Student: What surface does this binder cover on its target, the NH(3)-dependent NAD(+) synthetase from Chloroflexi bacterium ADurb.Bin360?

The target sequence is: MVAEALHLKAATVDLAPAFDALMAALPAGTDMARANIKPRLRMTTLYYLAQSNRALVLGTGNKPEITVGYFTKYGDGGVDLEPLGELYKRDVRALARVLGIPEPVITRAPTAGLWPGQTDEGELGITYDLLDTILEAWEAGVDPDAPPEAVARVRRMFIASAHKRVMPPVFPVRRH

The starting minibinder, 64 residues long, is: MEKPDFLVPMDEEEKREFVRKWGEAVKKGDYDELASLLEELMSKAIPVNEPTVDYAKEFIKSAV

Here is the predicted structure of the unmutated complex.
Amino acid sequence: MVAEALHLKAATVDLAPAFDALMAALPAGTDMARANIKPRLRMTTLYYLAQSNRALVLGTGNKPEITVGYFTKYGDGGVDLEPLGELYKRDVRALARVLGIPEPVITRAPTAGLWPGQTDEGELGITYDLLDTILEAWEAGVDPDAPPEAVARVRRMFIASAHKRVMPPVFPVRRH
Amino acid sequence: MEKPDFLVPMDEEEKREFVRKWGEAVKKGDYDELASLLEELMSKAIPVNEPTVDYAKEFIKSAV
Repeated sequence: MVAEALHLKAATVDLAPAFDALMAALPAGTDMARANIKPRLRMTTLYYLAQSNRALVLGTGNKPEITVGYFTKYGDGGVDLEPLGELYKRDVRALARVLGIPEPVITRAPTAGLWPGQTDEGELGITYDLLDTILEAWEAGVDPDAPPEAVARVRRMFIASAHKRVMPPVFPVRRH
Repeated sequence: MEKPDFLVPMDEEEKREFVRKWGEAVKKGDYDELASLLEELMSKAIPVNEPTVDYAKEFIKSAV
């Protein structure tokens, strides 16, 4: 399918100058706070383009990533649609095979591409195979067939990231 | 290489219908239908930071 002249054109946006300007204006902060700026600038840019084109922002988050909070709040998690959100990593790989993605691409280590040698499993501290196993067992209401320390790690990530999966709480007001 | 981002022009009725079809295919584990639905969705996508390519393949490849 050729992207024909429908006034909906591909865009290329270099955010490095915007990031540099923002960092120059900010007081010193943590490395984590700095690292989260880039996905937030990207989110801001995507929503500007989406609104300008009457379009929705499409996310790439899958079920394990959403469940354990492996995304930047109001960053790459700030999207309108998450079609992969009910799919385990194994399901994403199965879909890729049907779409004709070569096996070497499917079987290489998952990465966000943040720096040379970065892998998602290195940052998560768990493989996707084991993460899928644990989360699938929880959904089925059974004990996972997994090392106890892996289950504990996933539970900690799930609990710590709960705030990323809900709207901000509203302070309750009692009527009467 | 930076992963591409995608925008999809879609009104509320189109969104609701896509979500319905997608959800049914997920429940059945029907990857052929999921692939077909993704290709349909991506046929109208607007890529950001990526030249023109097969958008459905690029989307799923970025998620692998």

Tutor: It covers a largely hydrophobic surface of helices and loops. The binder pairs backbone to backbone with target A11, L56 and L58, while its helices rest against a patch around target L95 and L99. Target R42, K89 and D91 supply polar contacts. All structures and binding effects here are computed, and it would take experiments to confirm them.

Student: The first round changes a binder loop with E2→D. What happens?

Tutor: Predicted binding is unchanged. Glutamate forms a salt bridge with target R42, whereas the shorter aspartate finds no lasting partner, and binder F59 also loses contact with target P83. This particular bridge seems dispensable. The starting design stays.

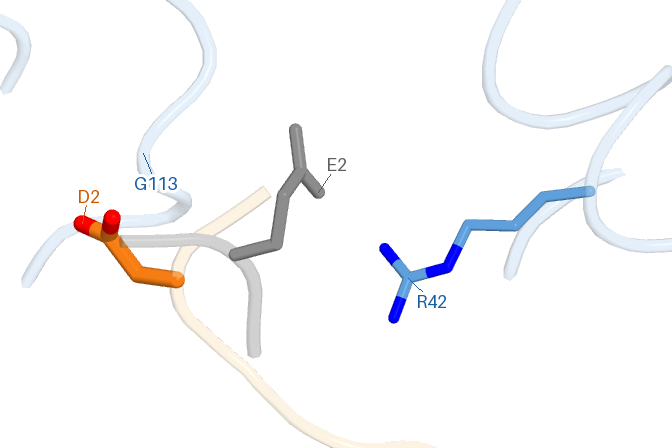
E2→D is shown near target R42 and G113, with the old side chain gray, the new one orange and target residues blue. Throughout, dashed lines are the polar contacts of just the one model drawn; the text follows the consensus of the predictions, so the two can differ.

Student: What about L34→V, in the binder's second helix?

Tutor: Expected affinity is about the same, so the change is not kept. Both side chains lie against target L95, which suggests that a smaller hydrophobic residue can do this job.

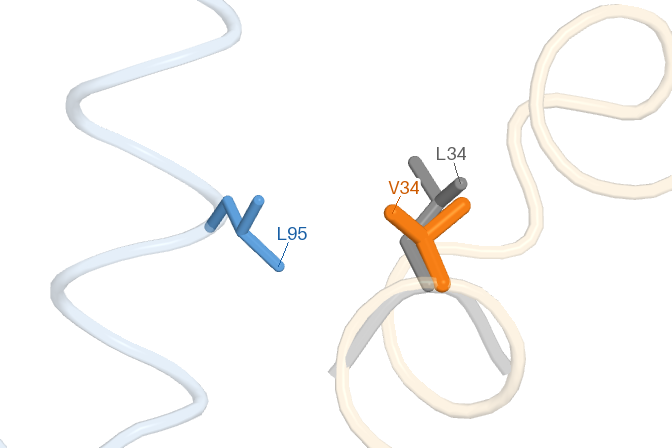
L34→V is shown beside target L95.

Student: And Y31→R, in the same helix?

Tutor: Predicted binding holds level. Tyrosine hydrogen-bonds to target D91 and rests against it and A94. Arginine keeps the A94 contact and makes a salt bridge with D91, while binder F59 loses target P83. One polar interaction apparently substitutes for another, and tyrosine stays.

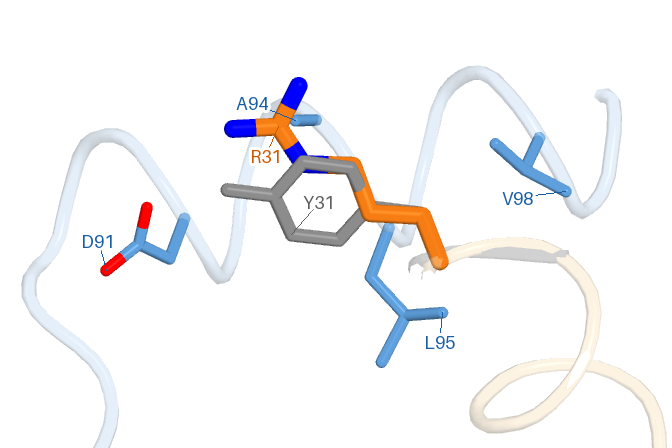
Y31→R is shown with target D91, A94, L95 and V98.

Student: How does D5→L, in the binder's first strand, fare?

Tutor: It is expected to reduce affinity and is dropped. Leucine still touches target L46 but cannot make aspartate's salt bridge with target R42. Hydrogen bonds from binder K3 to target R42 and binder N49 to target V13 also disappear. The acidic side chain probably helps anchor this region.

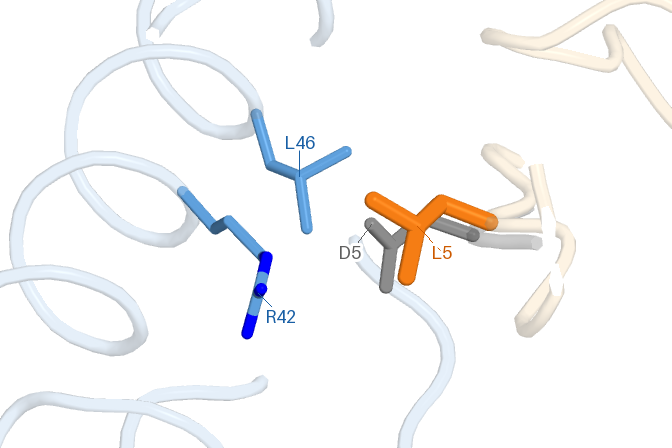
D5→L is shown with target R42 and L46.

Student: What does K3→W do in the binder's opening loop?

Tutor: It leaves predicted binding unchanged and is not adopted. The lysine residue hydrogen-bonds with target R42 and T111 and touches A112, whereas tryptophan simply leans on R42. Either those bonds matter little or the new packing offsets their loss.

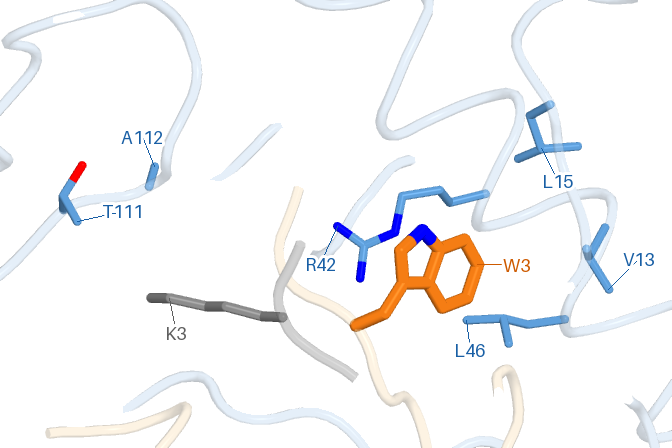
K3→W is shown among target residues including R42, T111 and A112.

Student: And K61→A, in the binder's third helix?

Tutor: Predicted binding is improved, making this the best design so far. Lysine rests against target V105, while alanine only grazes I101 and V105, and binder F59 loses target P83. The contacts do not explain the gain. Alanine's preference for helices, or removing a charge beside a hydrophobic patch, might contribute.

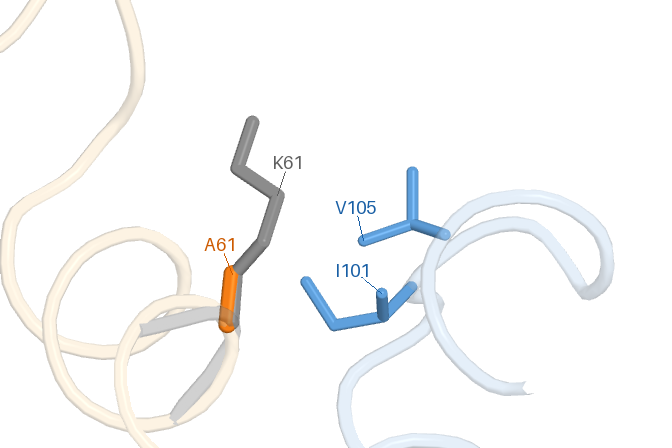
K61→A is shown near target I101 and V105.

Student: With that carried forward, what follows from E39→K in the second helix?

Tutor: Predicted binding is reduced, so glutamate stays. Both residues touch target L99, and binder F59 even regains target P83, so the contacts offer no clear cause. The reversed charge may be unfavorable here.

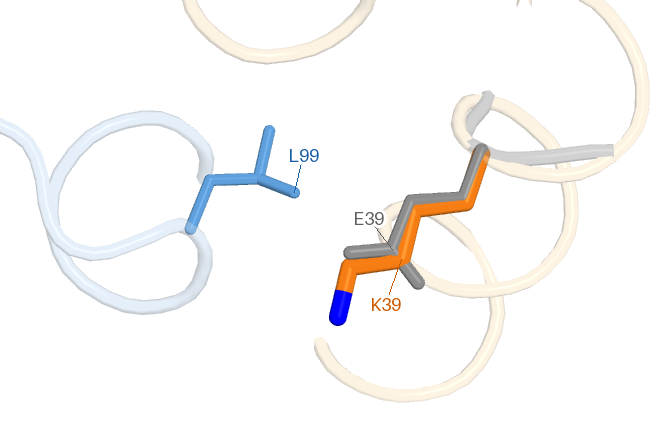
E39→K is shown beside target L99.

Student: What about P47→M, in the binder's second strand?

Tutor: Expected affinity falls sharply, and the change is discarded. Proline sits against target A10 and shares a backbone hydrogen bond with A11. Methionine keeps that bond but loses the A10 packing. Both it and binder Y55 gain hydrogen bonds to the backbone of target K9, yet these do not compensate. Proline's fit or rigidity may be what counts.

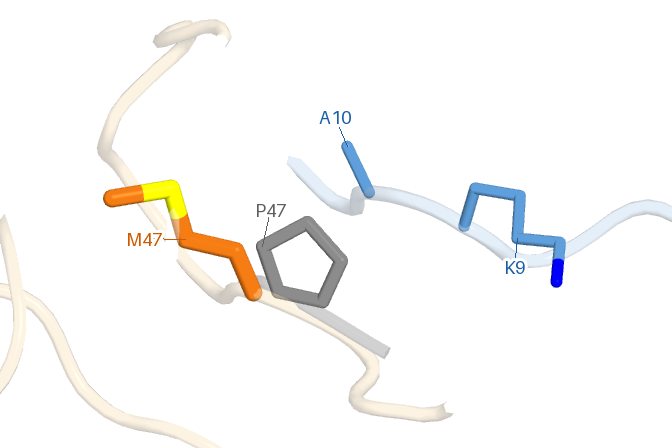
P47→M is shown with target K9 and A10.

Student: How does the round with D32→S, in the second helix, turn out?

Tutor: Predicted binding is essentially the same. Either residue only brushes target V98, so the position looks peripheral, and aspartate stays. Binder E2 loses its bridge to target R42, again at no apparent cost.

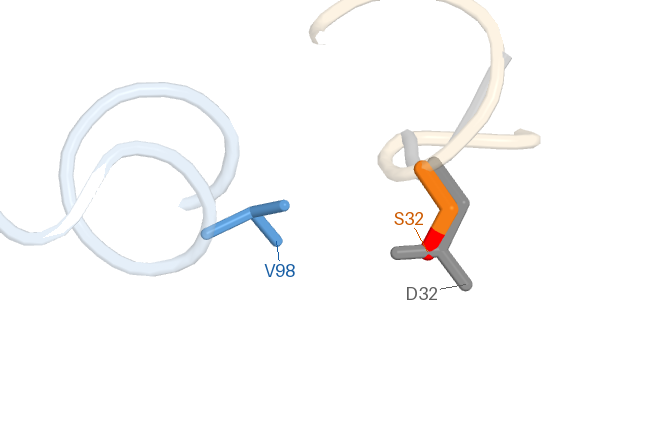
D32→S is shown near target V98.

Student: And V64→L, at the binder's C-terminus?

Tutor: That is expected to enhance affinity, and it joins K61→A in the best design so far. The backbone hydrogen bond to target K89 remains. Where valine packs only against target I106, leucine also reaches V92, R93, A96 and V105. Filling this mostly hydrophobic pocket plausibly outweighs a lost contact between binder I46 and target L8.

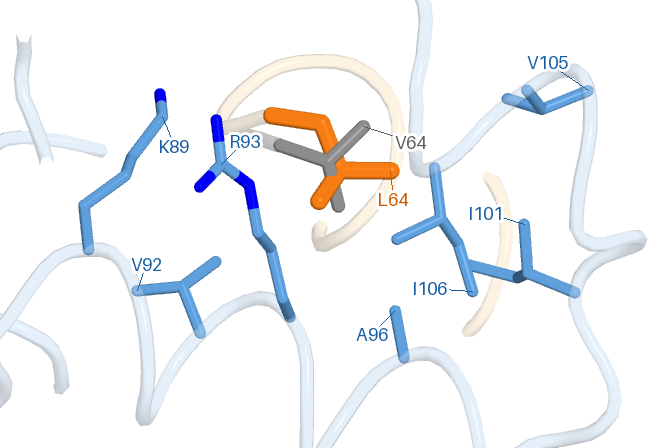
V64→L is shown with target K89, V92, R93, A96, I101, V105 and I106.

Student: What happens next door with A63→Y?

Tutor: Predicted binding is reduced, so alanine remains. Tyrosine preserves the backbone bond to target K89 and adds contact with T60, while binder K3 and K57 gain contacts with target T111 and L99, respectively. These additions do not explain the decline, though the bulky ring may be hard to accommodate.

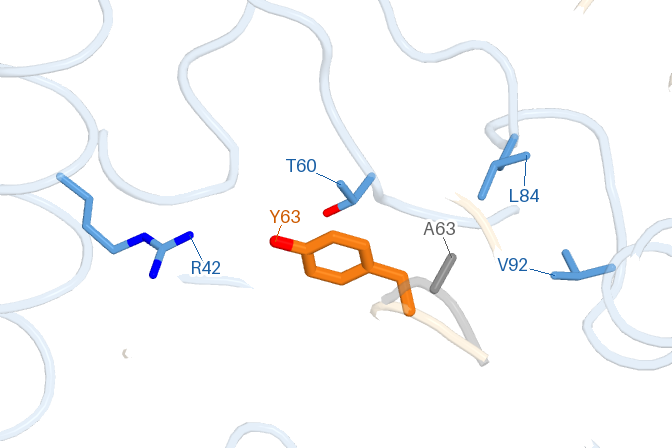
A63→Y is shown with target R42, T60, L84 and V92.

Student: Back in the second helix, what does E39→A do?

Tutor: Expected affinity is unchanged, and the change is not kept. Alanine gives up glutamate's contact with target L99, which binder K57 now touches. Since removing the negative charge is tolerated, the earlier penalty probably comes from something lysine adds, such as positive charge.

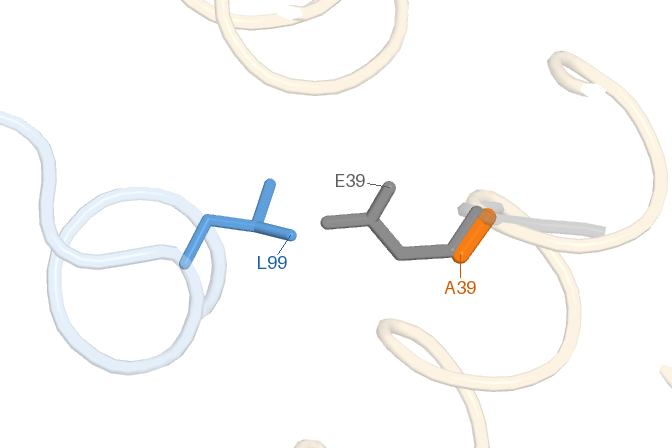
E39→A is shown beside target L99.

Student: And K3→R, in the opening loop?

Tutor: Predicted binding stays level, so lysine is retained. In the best design so far, it only skims target R42 and T111. Arginine puts a like charge near R42, while binder M1 and I46 gain contacts with target L15 and L8, respectively. As with tryptophan, the position seems tolerant.

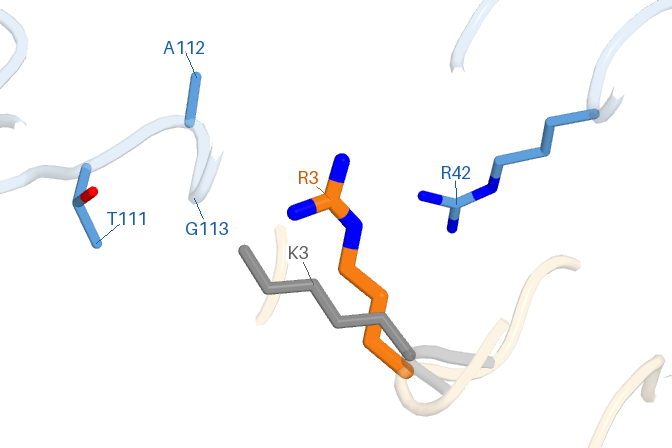
K3→R is shown with target R42, T111, A112 and G113.

Student: What about M1→I, at the binder's N-terminus?

Tutor: No real shift in affinity is predicted, and methionine stays. It makes only glancing contact with target R42, and isoleucine has no stable contact, so this end probably contributes little.

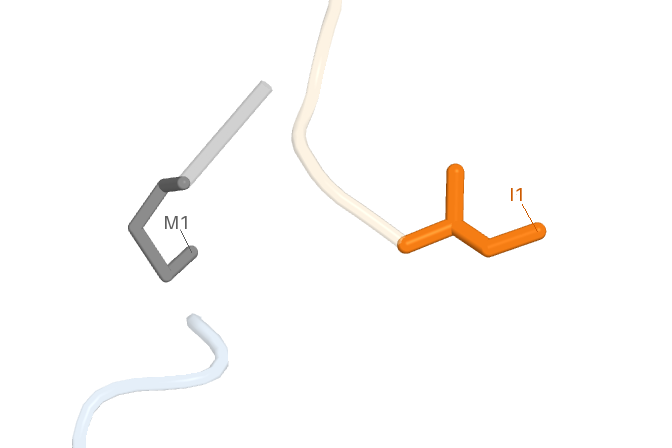
M1→I is shown with the old binder laid onto the new pose and no target residue close enough to draw.

Student: How does V8→L, just after the binder's first strand, fare?

Tutor: Predicted binding is greatly reduced, so valine is kept. Both residues bond to the backbone of target L56 and touch L58. With leucine, however, binder P9 loses target A55 and binder L41 loses target L58. The longer side chain seems to disturb the packing around it.

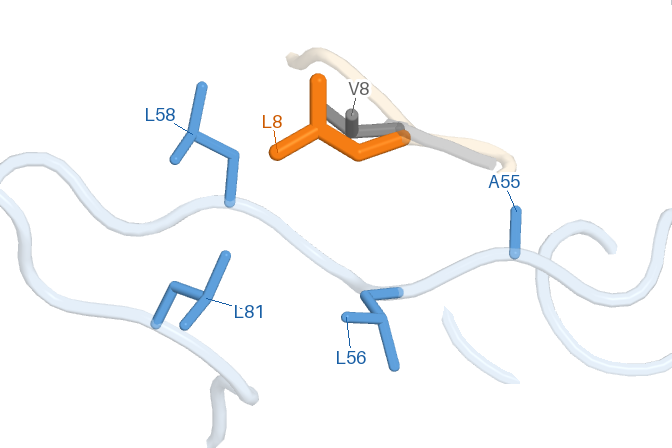
V8→L is shown with target A55, L56, L58 and L81.

Student: And L34→K, in the second helix?

Tutor: It is expected to reduce affinity and is set aside. Leucine rests on target L95, whereas lysine scarcely reaches L87 or L95. Binder V26 also loses target L87, although binder Y31 and I46 pick up target L95 and L8, respectively. Given that valine is tolerated, this site appears to need hydrophobic character.

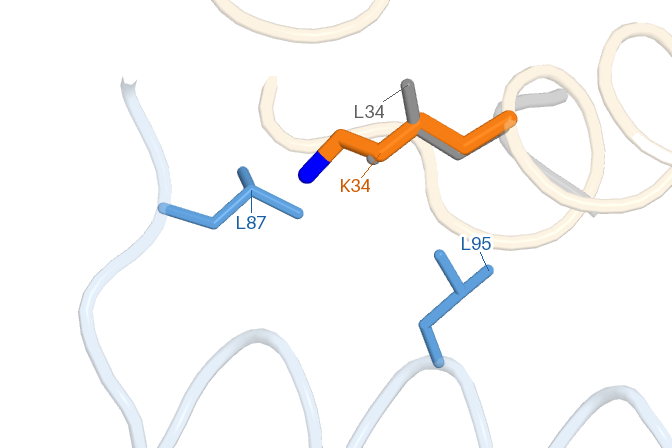
L34→K is shown with target L87 and L95.

Student: Which design is best overall?

Tutor: The one carrying K61→A/V64→L, whose predicted binding is greatly improved over the start, with a confidently modelled interface.

Its sequence is: MEKPDFLVPMDEEEKREFVRKWGEAVKKGDYDELASLLEELMSKAIPVNEPTVDYAKEFIASAL

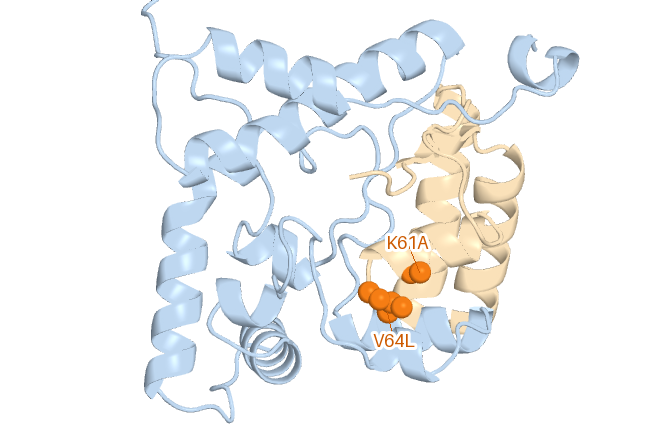
The whole final complex is shown with the target pale blue, the binder pale orange and the K61→A/V64→L side chains as orange spheres.

Student: So what does this target want from a binder?

Tutor: The predictions favor backbone pairing supported by well-fitted hydrophobic side chains. Binder F6 and V8 pair with target L58 and L56, and binder P47 and N49 with target A11. Binder L7, F59 and I60 make broad nonpolar contacts, though no round tests them.

On the binder, the predictions prefer leucine at 64 to fill the pocket by target V92 and I106, alanine at 61, a hydrophobic residue at 34, and aspartate at 5 facing target R42. Tyrosine or arginine at 31 can partner target D91, and the first three positions tolerate the changes tried. The predictions disfavor lysine at 34 or 39, tyrosine at 63 and, most strongly, leucine for valine at 8 or methionine for proline at 47. Extra bulk appears to help only where the target has room for it.